# Substitutions in a nanobody against ribonuclease M5

The target was ribonuclease M5 from Bacillaceae: MKIKEVIVVEGRDDTAKIRLAVNAETIETNGSAVNKETLMKIRHAQEKRGVIIFTDPDYPGERIRHIVDQAVPGCKHAFLTQDQARAKNPTNKSLGIEHATVEAIQQALADVYELTEAKESEIMKEDLIRHGLIGGRESSLRRSKLGELLQIGHTNGKQLLKRLSLFQITKEEFEAAMLKLEQEEENAEKIYCNTITDEGNIKET

The starting nanobody, numbered sequentially along its chain: QVQLQESGGGLVQAGGSLRLSCAVSGIIASIKNMYWYRQAPGKQRELVAIINSGGNTNYADSAKGRFTISRDNTKNTVYLQMDNLKPEDTAVYYCNALTRISSYWGQGTQVTVSS

Predicted starting complex, target first:
């Protein structure tokens, strides 16, 4: 599971645990004091890739979340419950992402993508049909090539909209990837002779 | 989306008590955490108390033992019970709601503690 956004965490143990659960880049704040250098890195990450703030469900962690959220507008938030972040040893009273299961971390991050899917997806089923991604003989091949171009993996036609939204693919990114795919198909036709029919006509504007 | 309205502020003598209310409306199910912040004149806004969707609470050291955050789901209201008030508690108190993608603020309510 590859996360597009950079994940802001409290420290090195959180980074280690998150990397067991997902493929993601992190920025460590190294405690509750978030210096200007760290905030500048987070702002840059937000501008380039987006940021998910994922801190411990305790006062120091929530203070970090607030500082980053105020300094860097537009960050998204992942949450664990205190039960999910509780140390398993009853003599250890600490709360932390480092104590959570891989599954809990994956779910907390996936909940952010599902909410983004509901609010920010401009890609409609009609776009998939228009680009031959569902309902045609070559639709499975085109979905596979699209999945490689967008780094979202292969999926069937029913799940493609959900996958695009889960990975926060914008309509602009989707259309750019389809242009690349169509260019590759045109180049293949020029090399191996013309066998193309109606699919090429649909994509010209 | 989410609207917040604080009430219950005012003037109180040191050692006294106040109960702040934060009425919550809009898409309430999306809220993950509710917060109380305060800002004294000339100071930066500071986090005072937290209640998450599961009812767990956390407090600043300055508030522990004196302040209690709570929630009434039937009234969609978050409270801050403030006891044993000190002049240092004088500030504008703000309610804040956080979803996965947005932060919402109330307008604040003034609390003044006289010596």
């Amino acid at each position: 599971m590859k996360i597009k956004e950079v994940i802001v965490v409290e420290g090195r143990d959180d980074t280690a645990k998150i990397r067991l659960a997902v493929n993601a880049e992190t920025i460590e704040t190294n405690g509750s004091a978030v210096n200007k250098e760290t905030l500048m890195k987070i702002r840059h990450a937000q501008e380039k890739r987006g940021v998910i703030i994922f801190t411990d469900p305790d006062y120091p962690g929530e203070r970090i979340r607030h500082i980053v959220d105020q300094a860097v507008p537009g960050c998204k938030h992942a949450f664990l419950t205190q039960d999910q972040a509780r140390a398993k040893n009853p003599t250890n009273k600490s709360l932390g992402i480092e104590h959570a299961t891989v599954e809990a971390i994956q779910q907390a991050l996936a909940d952010v993508y599902e909410l983004t899917e509901a609010k920010e997806s401009e890609i409609m089923k009609e776009d998939l049909i228009r680009h031959g991604l569902i309902g045609g003989r070559e639709s499975s091949l085109r979905r596979s090539k699209l999945g490689e171009l967008l780094q979202i993996g292969h999926t069937n036609g029913k799940q493609l909209l959900k996958r695009l939204s889960l990975f926060q693919i914008t309509k602009e990114e989707f259309e750019a990837a389809m242009l690349k795919l169509e260019q590759e198909e045109e180049n293949a036709e020029k090399i191996y002779c013309n066998t193309i029919t109606d699919e090429g006509n649909i994509k010209e504007t | 989306q989410v609207q917040l309205q604080e009430s219950g502020g005012g003037l109180v003598q040191a050692g006294g008590s106040l109960r702040l209310s934060c009425a919550v409306s809009g898409i309430i199910a999306s809220i993950k955490n509710m917060y109380w912040y305060r800002q004294a004149p000339g100071k930066q806004r500071e986090l005072v108390a937290i209640i998450n969707s599961g009812g767990n609470t956390n407090y600043a050291d300055s508030a522990k033992g004196r302040f209690t955050i709570s929630r009434d789901n039937t009234k969609n209201t978050v409270y801050l019970q403030m006891d044993n008030l000190k002049p240092e508690d004088t500030a504008v108190y703000y309610c804040n709601a956080l979803t996965r993608i947005s932060s919402y603020w109330g307008q604040g309510t003034q609390v003044t503690v006289s010596s």

All structures here were computed rather than measured, so read each effect on binding as a prediction.

1. The first mutant combined N33→D and Y35→N in CDR1 with N56→G in CDR2, and predicted binding went down. Binder N33 and Y35 had both hydrogen-bonded to target E62. D33 instead put a negative charge beside that glutamate and bonded to target H66, which N35 only grazed. G56 lost the packing against target Q82. Repulsion and lost contacts could each have contributed, and the starting sequence remained the working design.

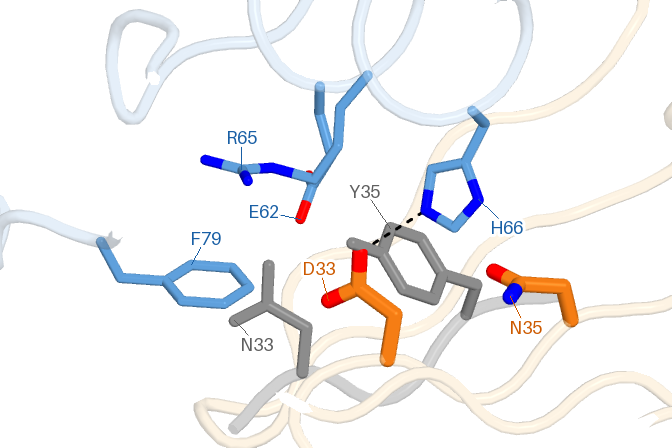
N33→D and Y35→N near target E62, R65, H66 and F79, with old side chains gray, new ones orange and target residues blue. The close-ups each come from a single predicted structure, whose polar contacts are dashed; a bond that most other predictions lack is treated as absent in the text.

2. Consider S103→E in CDR3. It was predicted to hurt binding badly. The binder's serine had lain just within reach of target D69, and the mutant gave no reliable pose. A longer, negatively charged side chain may have been repelled by that aspartate. S103 stayed.

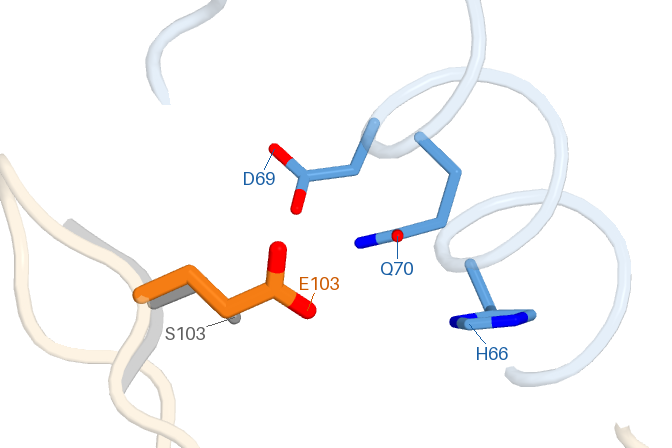
S103→E overlaid on the earlier pose, beside target H66, D69 and Q70.

3. The model suggested that Y35→L, on its own, left affinity lower than before. Leucine packed against target H66 but could not replace the tyrosine's hydrogen bond to target E62. The pose shifted, and the framework lost its hydrogen bonds from Y37 to target H66 and from L47 to target Y59. The tyrosine, which was retained, appeared to help seat the nanobody on this helix.

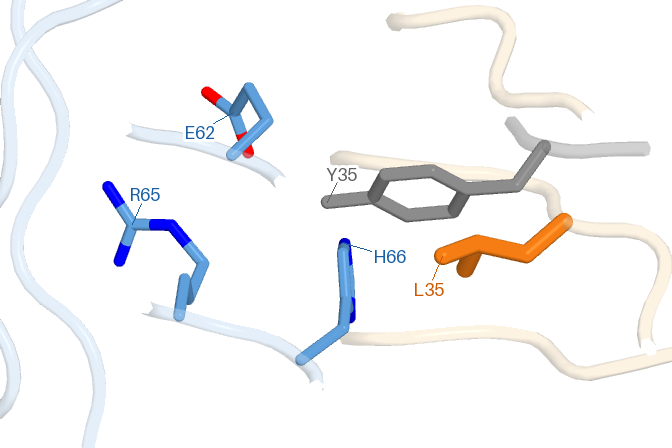
Y35→L with target E62, R65 and H66.

4. For N56→Y, the predicted direction of binding was downward. Asparagine had packed against target Q82, and the larger ring also reached target D58 and L95. Meanwhile, binder L47 lost contact with target E62, and binder N58 with target D58. The added bulk may have disturbed its neighbors, and it was not kept.

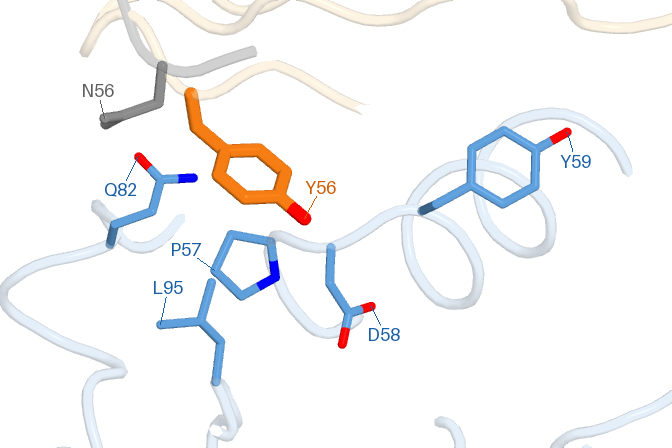
N56→Y among target P57, D58, Y59, Q82 and L95.

5. Take K32→V and N33→I in CDR1 together with T99→M in CDR3. They weakened predicted binding greatly. Binder K32 and N33 had rested against target F79, N33 had bonded to target E62, and T99 had brushed target H77 and F79. The mutant could not be placed with confidence, so no new contacts were available to explain the loss or single out a cause. All three were discarded.

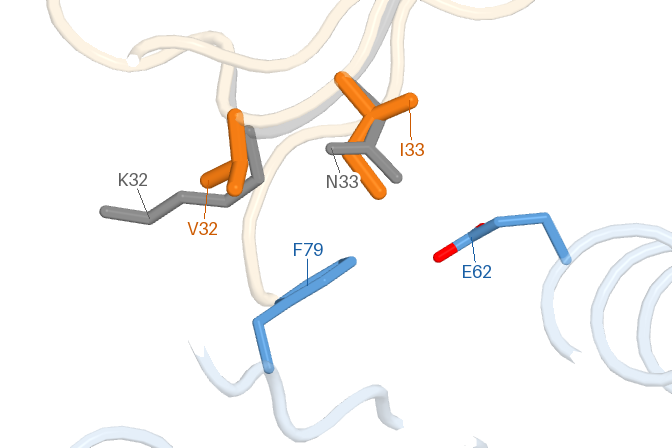
K32→V and N33→I overlaid on the earlier pose, near target E62 and F79.

6. According to the model, N52→A in CDR2 raised affinity. The asparagine had only skimmed target Q82, and alanine made no lasting contact, although binder L47 gained packing against target R63. These small changes did not clearly explain the gain. The mutant became the working design.

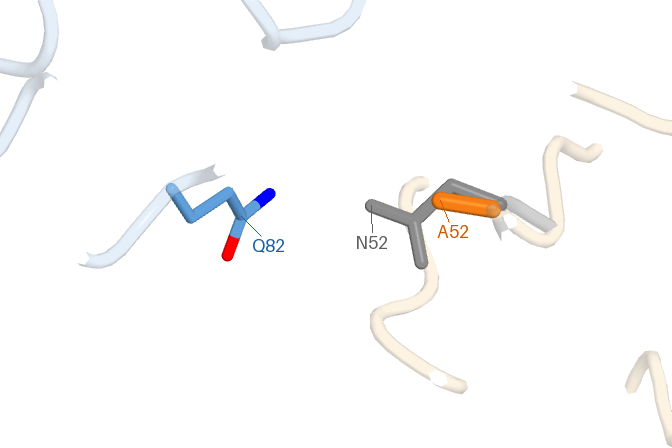
N52→A near target Q82.

7. With K32→R, computed binding moved down. Both positively charged side chains packed against target F79, so arginine brought no new partner, and binder L47 lost its contact with target R63. Why a CDR1 substitution affected that framework contact was unclear. The working design kept its lysine.

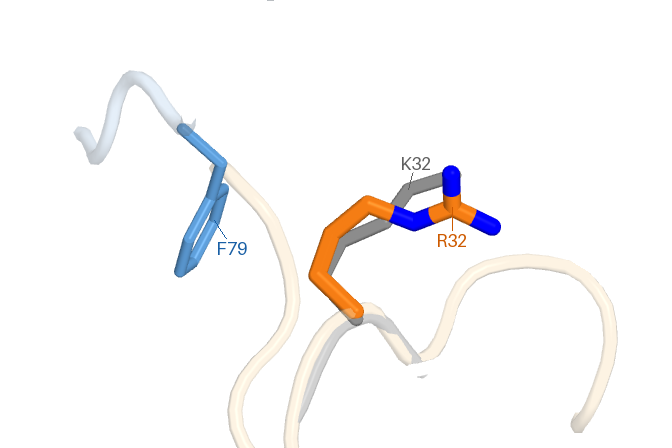
K32→R beside target F79.

8. Next came L98→M in CDR3, which was predicted to help binding. Leucine had packed against target R65, H77 and F79, and methionine kept these while reaching H66 and D69. Binder Y35 gained packing on target H66, binder N96 hydrogen-bonded to the same histidine, and binder S103 bonded to target D69. A flexible, unbranched side chain probably fitted better between the target's helix and loop, letting nearby residues settle in. M98 was carried forward.

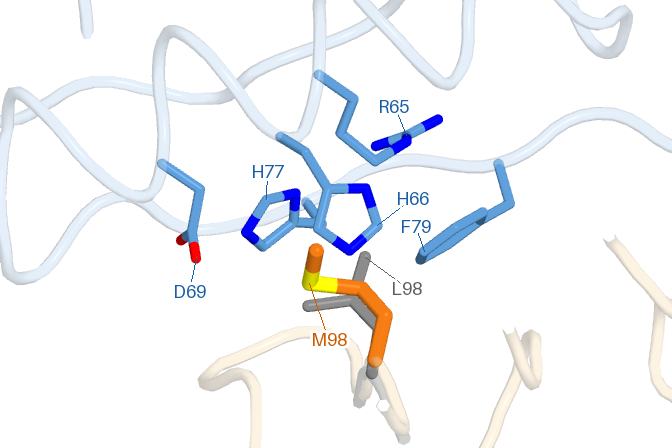
L98→M among target R65, H66, D69, H77 and F79.

9. The model put affinity lower after Y35→F. Phenylalanine preserved the packing against target E62 and H66 but lacked the hydroxyl that had bonded to E62. Because little else changed, this was good evidence that the hydrogen bond itself mattered. Y35 stayed in the working design.

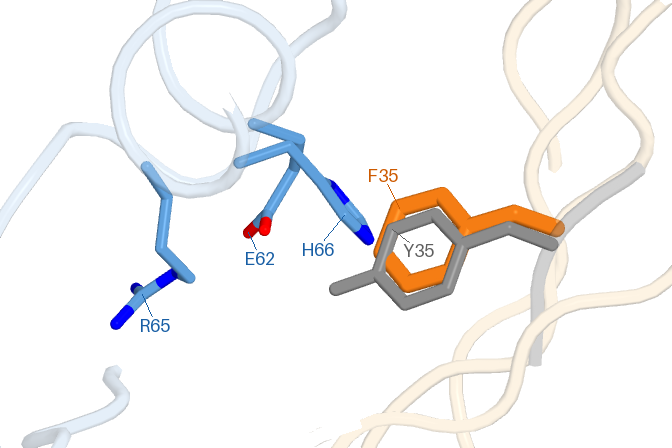
Y35→F with target E62, R65 and H66.

10. For N96→T, T99→I and S103→T, all in CDR3, the predicted direction was steeply downward. Binder N96 had hydrogen-bonded to target H66, and binder S103 to target D69 and Q70. The mutant adopted a different pose, with both new threonines at target Q107 and I99 grazing target Q151. All three new side chains branch close to the backbone, which may have suited the original fit poorly, but their effects could not be separated. None was kept.

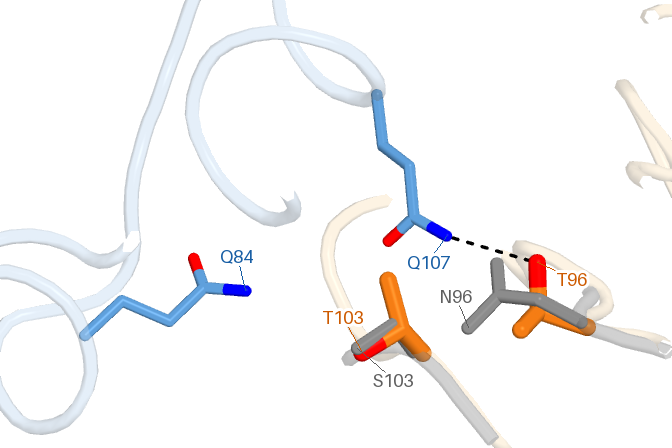
N96→T and S103→T near target Q84 and Q107, with the old binder overlaid on the new pose.

11. Now consider N58→Y in CDR2 with R100→L and I101→Y in CDR3. Together they hurt predicted binding. Binder Y58 extended the asparagine's packing on target D58 and Y59, adding hydrogen bonds to target Q82 and the P57 backbone. Binder Y101 spread from target L115 to K76, V112 and T116. L100 kept the backbone hydrogen bond to target H77 but lost arginine's salt bridge to target D111. That loss may have outweighed the additions, though it was not tested alone. The working design was unchanged.

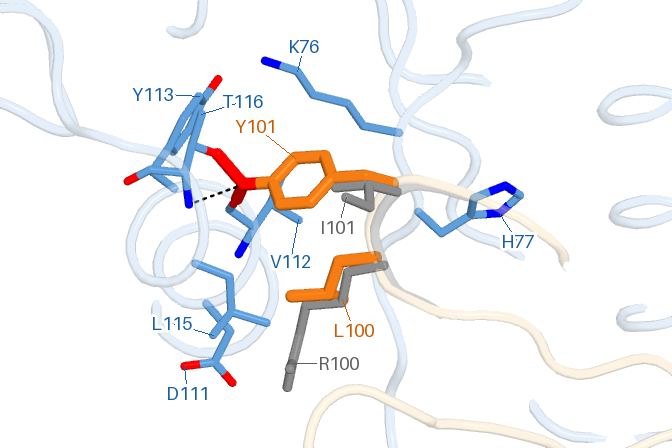
R100→L and I101→Y near target K76, H77, D111, V112, L115 and T116.

12. The model suggested that N33→R, Y35→L and N56→H together reduced affinity. R33 replaced a hydrogen bond to target E62 with a salt bridge, but also came close to the positive charge of target R65. L35 gave up the tyrosine's bond to E62 and hardly reached target H66, while H56 added a hydrogen bond to target Q82. Since Y35→L had already fared poorly alone, the other two substitutions could not be judged. The mutant was set aside.

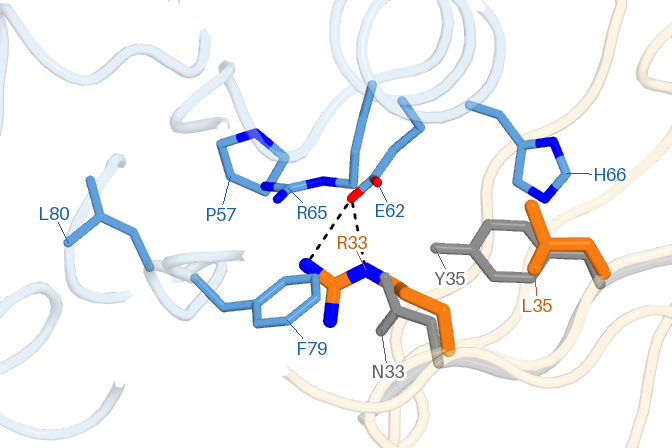
N33→R and Y35→L near target E62, R65, H66 and F79.

13. For I101→L, predicted binding showed no real movement. Leucine kept isoleucine's packing against target L115 and also touched target K76. This spot seemed to accept either of two similarly sized hydrophobic side chains, and I101 was retained.

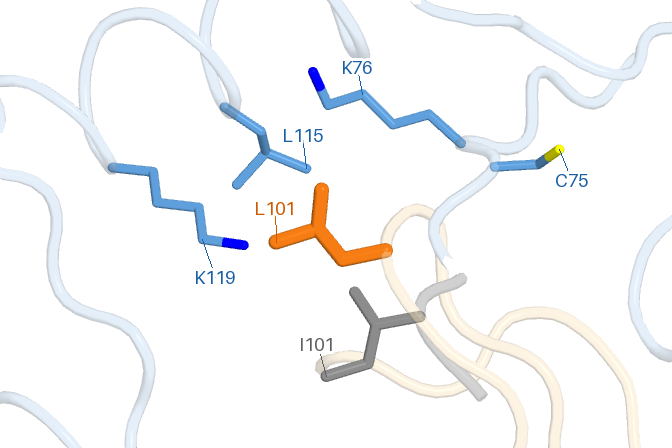
I101→L near target C75, K76 and L115.

14. Turning to M98→Y, the predicted effect on binding was a large loss. Tyrosine still packed against target R65, D69 and H77 and gained a hydrogen bond to D69. However, it lost methionine's contacts with target H66 and F79, and binder N96 no longer bonded to H66. A rigid ring probably could not follow a surface that the aliphatic side chains had fitted. M98 stayed.

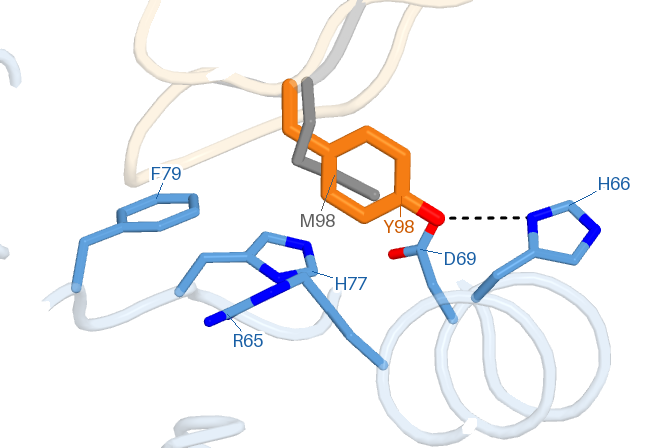
M98→Y among target R65, H66, D69, H77 and F79.

15. The model indicated that K32→V, A52→Y and N58→D together left affinity higher than before. V32 packed against target F79, as lysine had. Where alanine had made no stable contact, Y52 hydrogen-bonded to the backbone of target P57 and D58 and packed against P57, E62 and Q82. Binder D58 traded packing for hydrogen bonds to target Q82 and the Y59 backbone. Binder N56 also switched from packing to bonding with Q82, while binder N33 lost its bond to E62. The CDR2 network plausibly drove the gain, though no substitution was isolated. All three entered the working design.

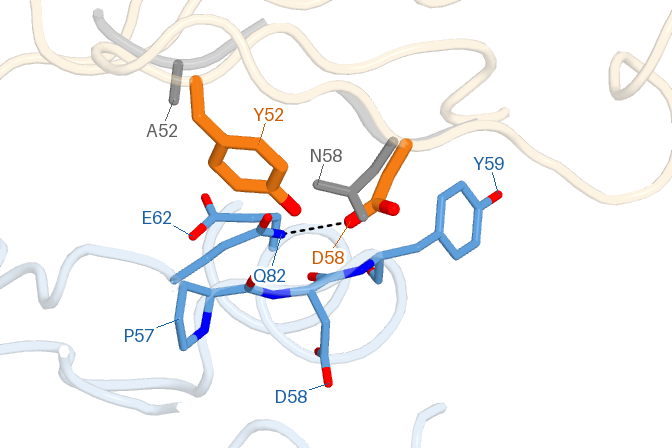
A52→Y and N58→D with target P57, D58, Y59, E62 and Q82.

16. With S102→N in CDR3, computed binding stayed about level. Serine had made only glancing contact with target H77, and asparagine had no consistent partner, so there was apparently little to gain or lose. S102 remained.

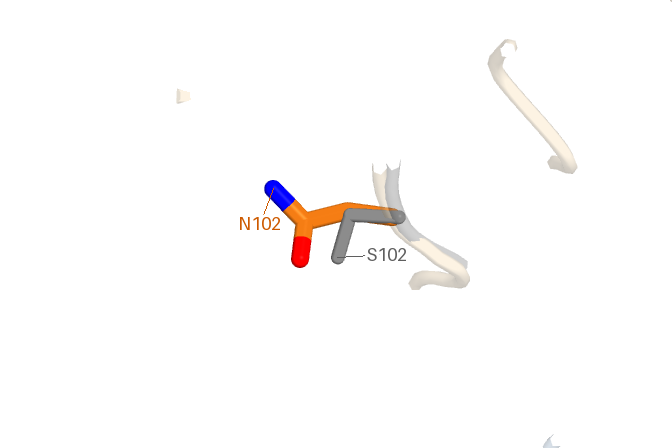
S102→N, with no target residue close enough to be drawn.

The best design was mutant 15, which differed from the start by K32→V, N52→Y, N58→D and L98→M. It was predicted to bind far better than the starting nanobody, and its interface was modeled with confidence.

Its sequence was: QVQLQESGGGLVQAGGSLRLSCAVSGIIASIVNMYWYRQAPGKQRELVAIIYSGGNTDYADSAKGRFTISRDNTKNTVYLQMDNLKPEDTAVYYCNAMTRISSYWGQGTQVTVSS

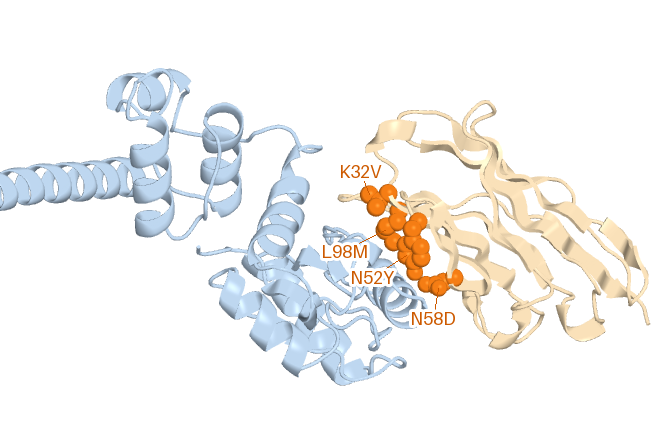
The final complex, with the target pale blue, the binder pale orange and side chains that differ from the start as orange spheres.

Against this target, the predictions favored a firm hold on the helix running from Y59 to Q70. The clearest preferences were tyrosine at binder position 35, whose hydroxyl bonded to target E62, and flexible methionine at position 98, lying between target R65, H66, H77 and F79. Binder Y37, N96 and S103 supplied hydrogen bonds to target H66 and D69, supported by packing from binder L47, I50, A60 and W105.

On one side, the predictions favored hydrogen-bonding side chains in CDR2, with Y52, N56 and D58 as a group engaging target Q82 and the backbone from P57 to Y59. On the other, binder R100 lay against target H77, F79 and D111, while position 101 accepted isoleucine or leucine.

They disfavored losing the tyrosine at binder position 35, placing tyrosine at 56 or 98, arginine at 32, and glutamate at 103 near target D69. Extra contacts were not enough when they came at the expense of those already holding the nanobody in place.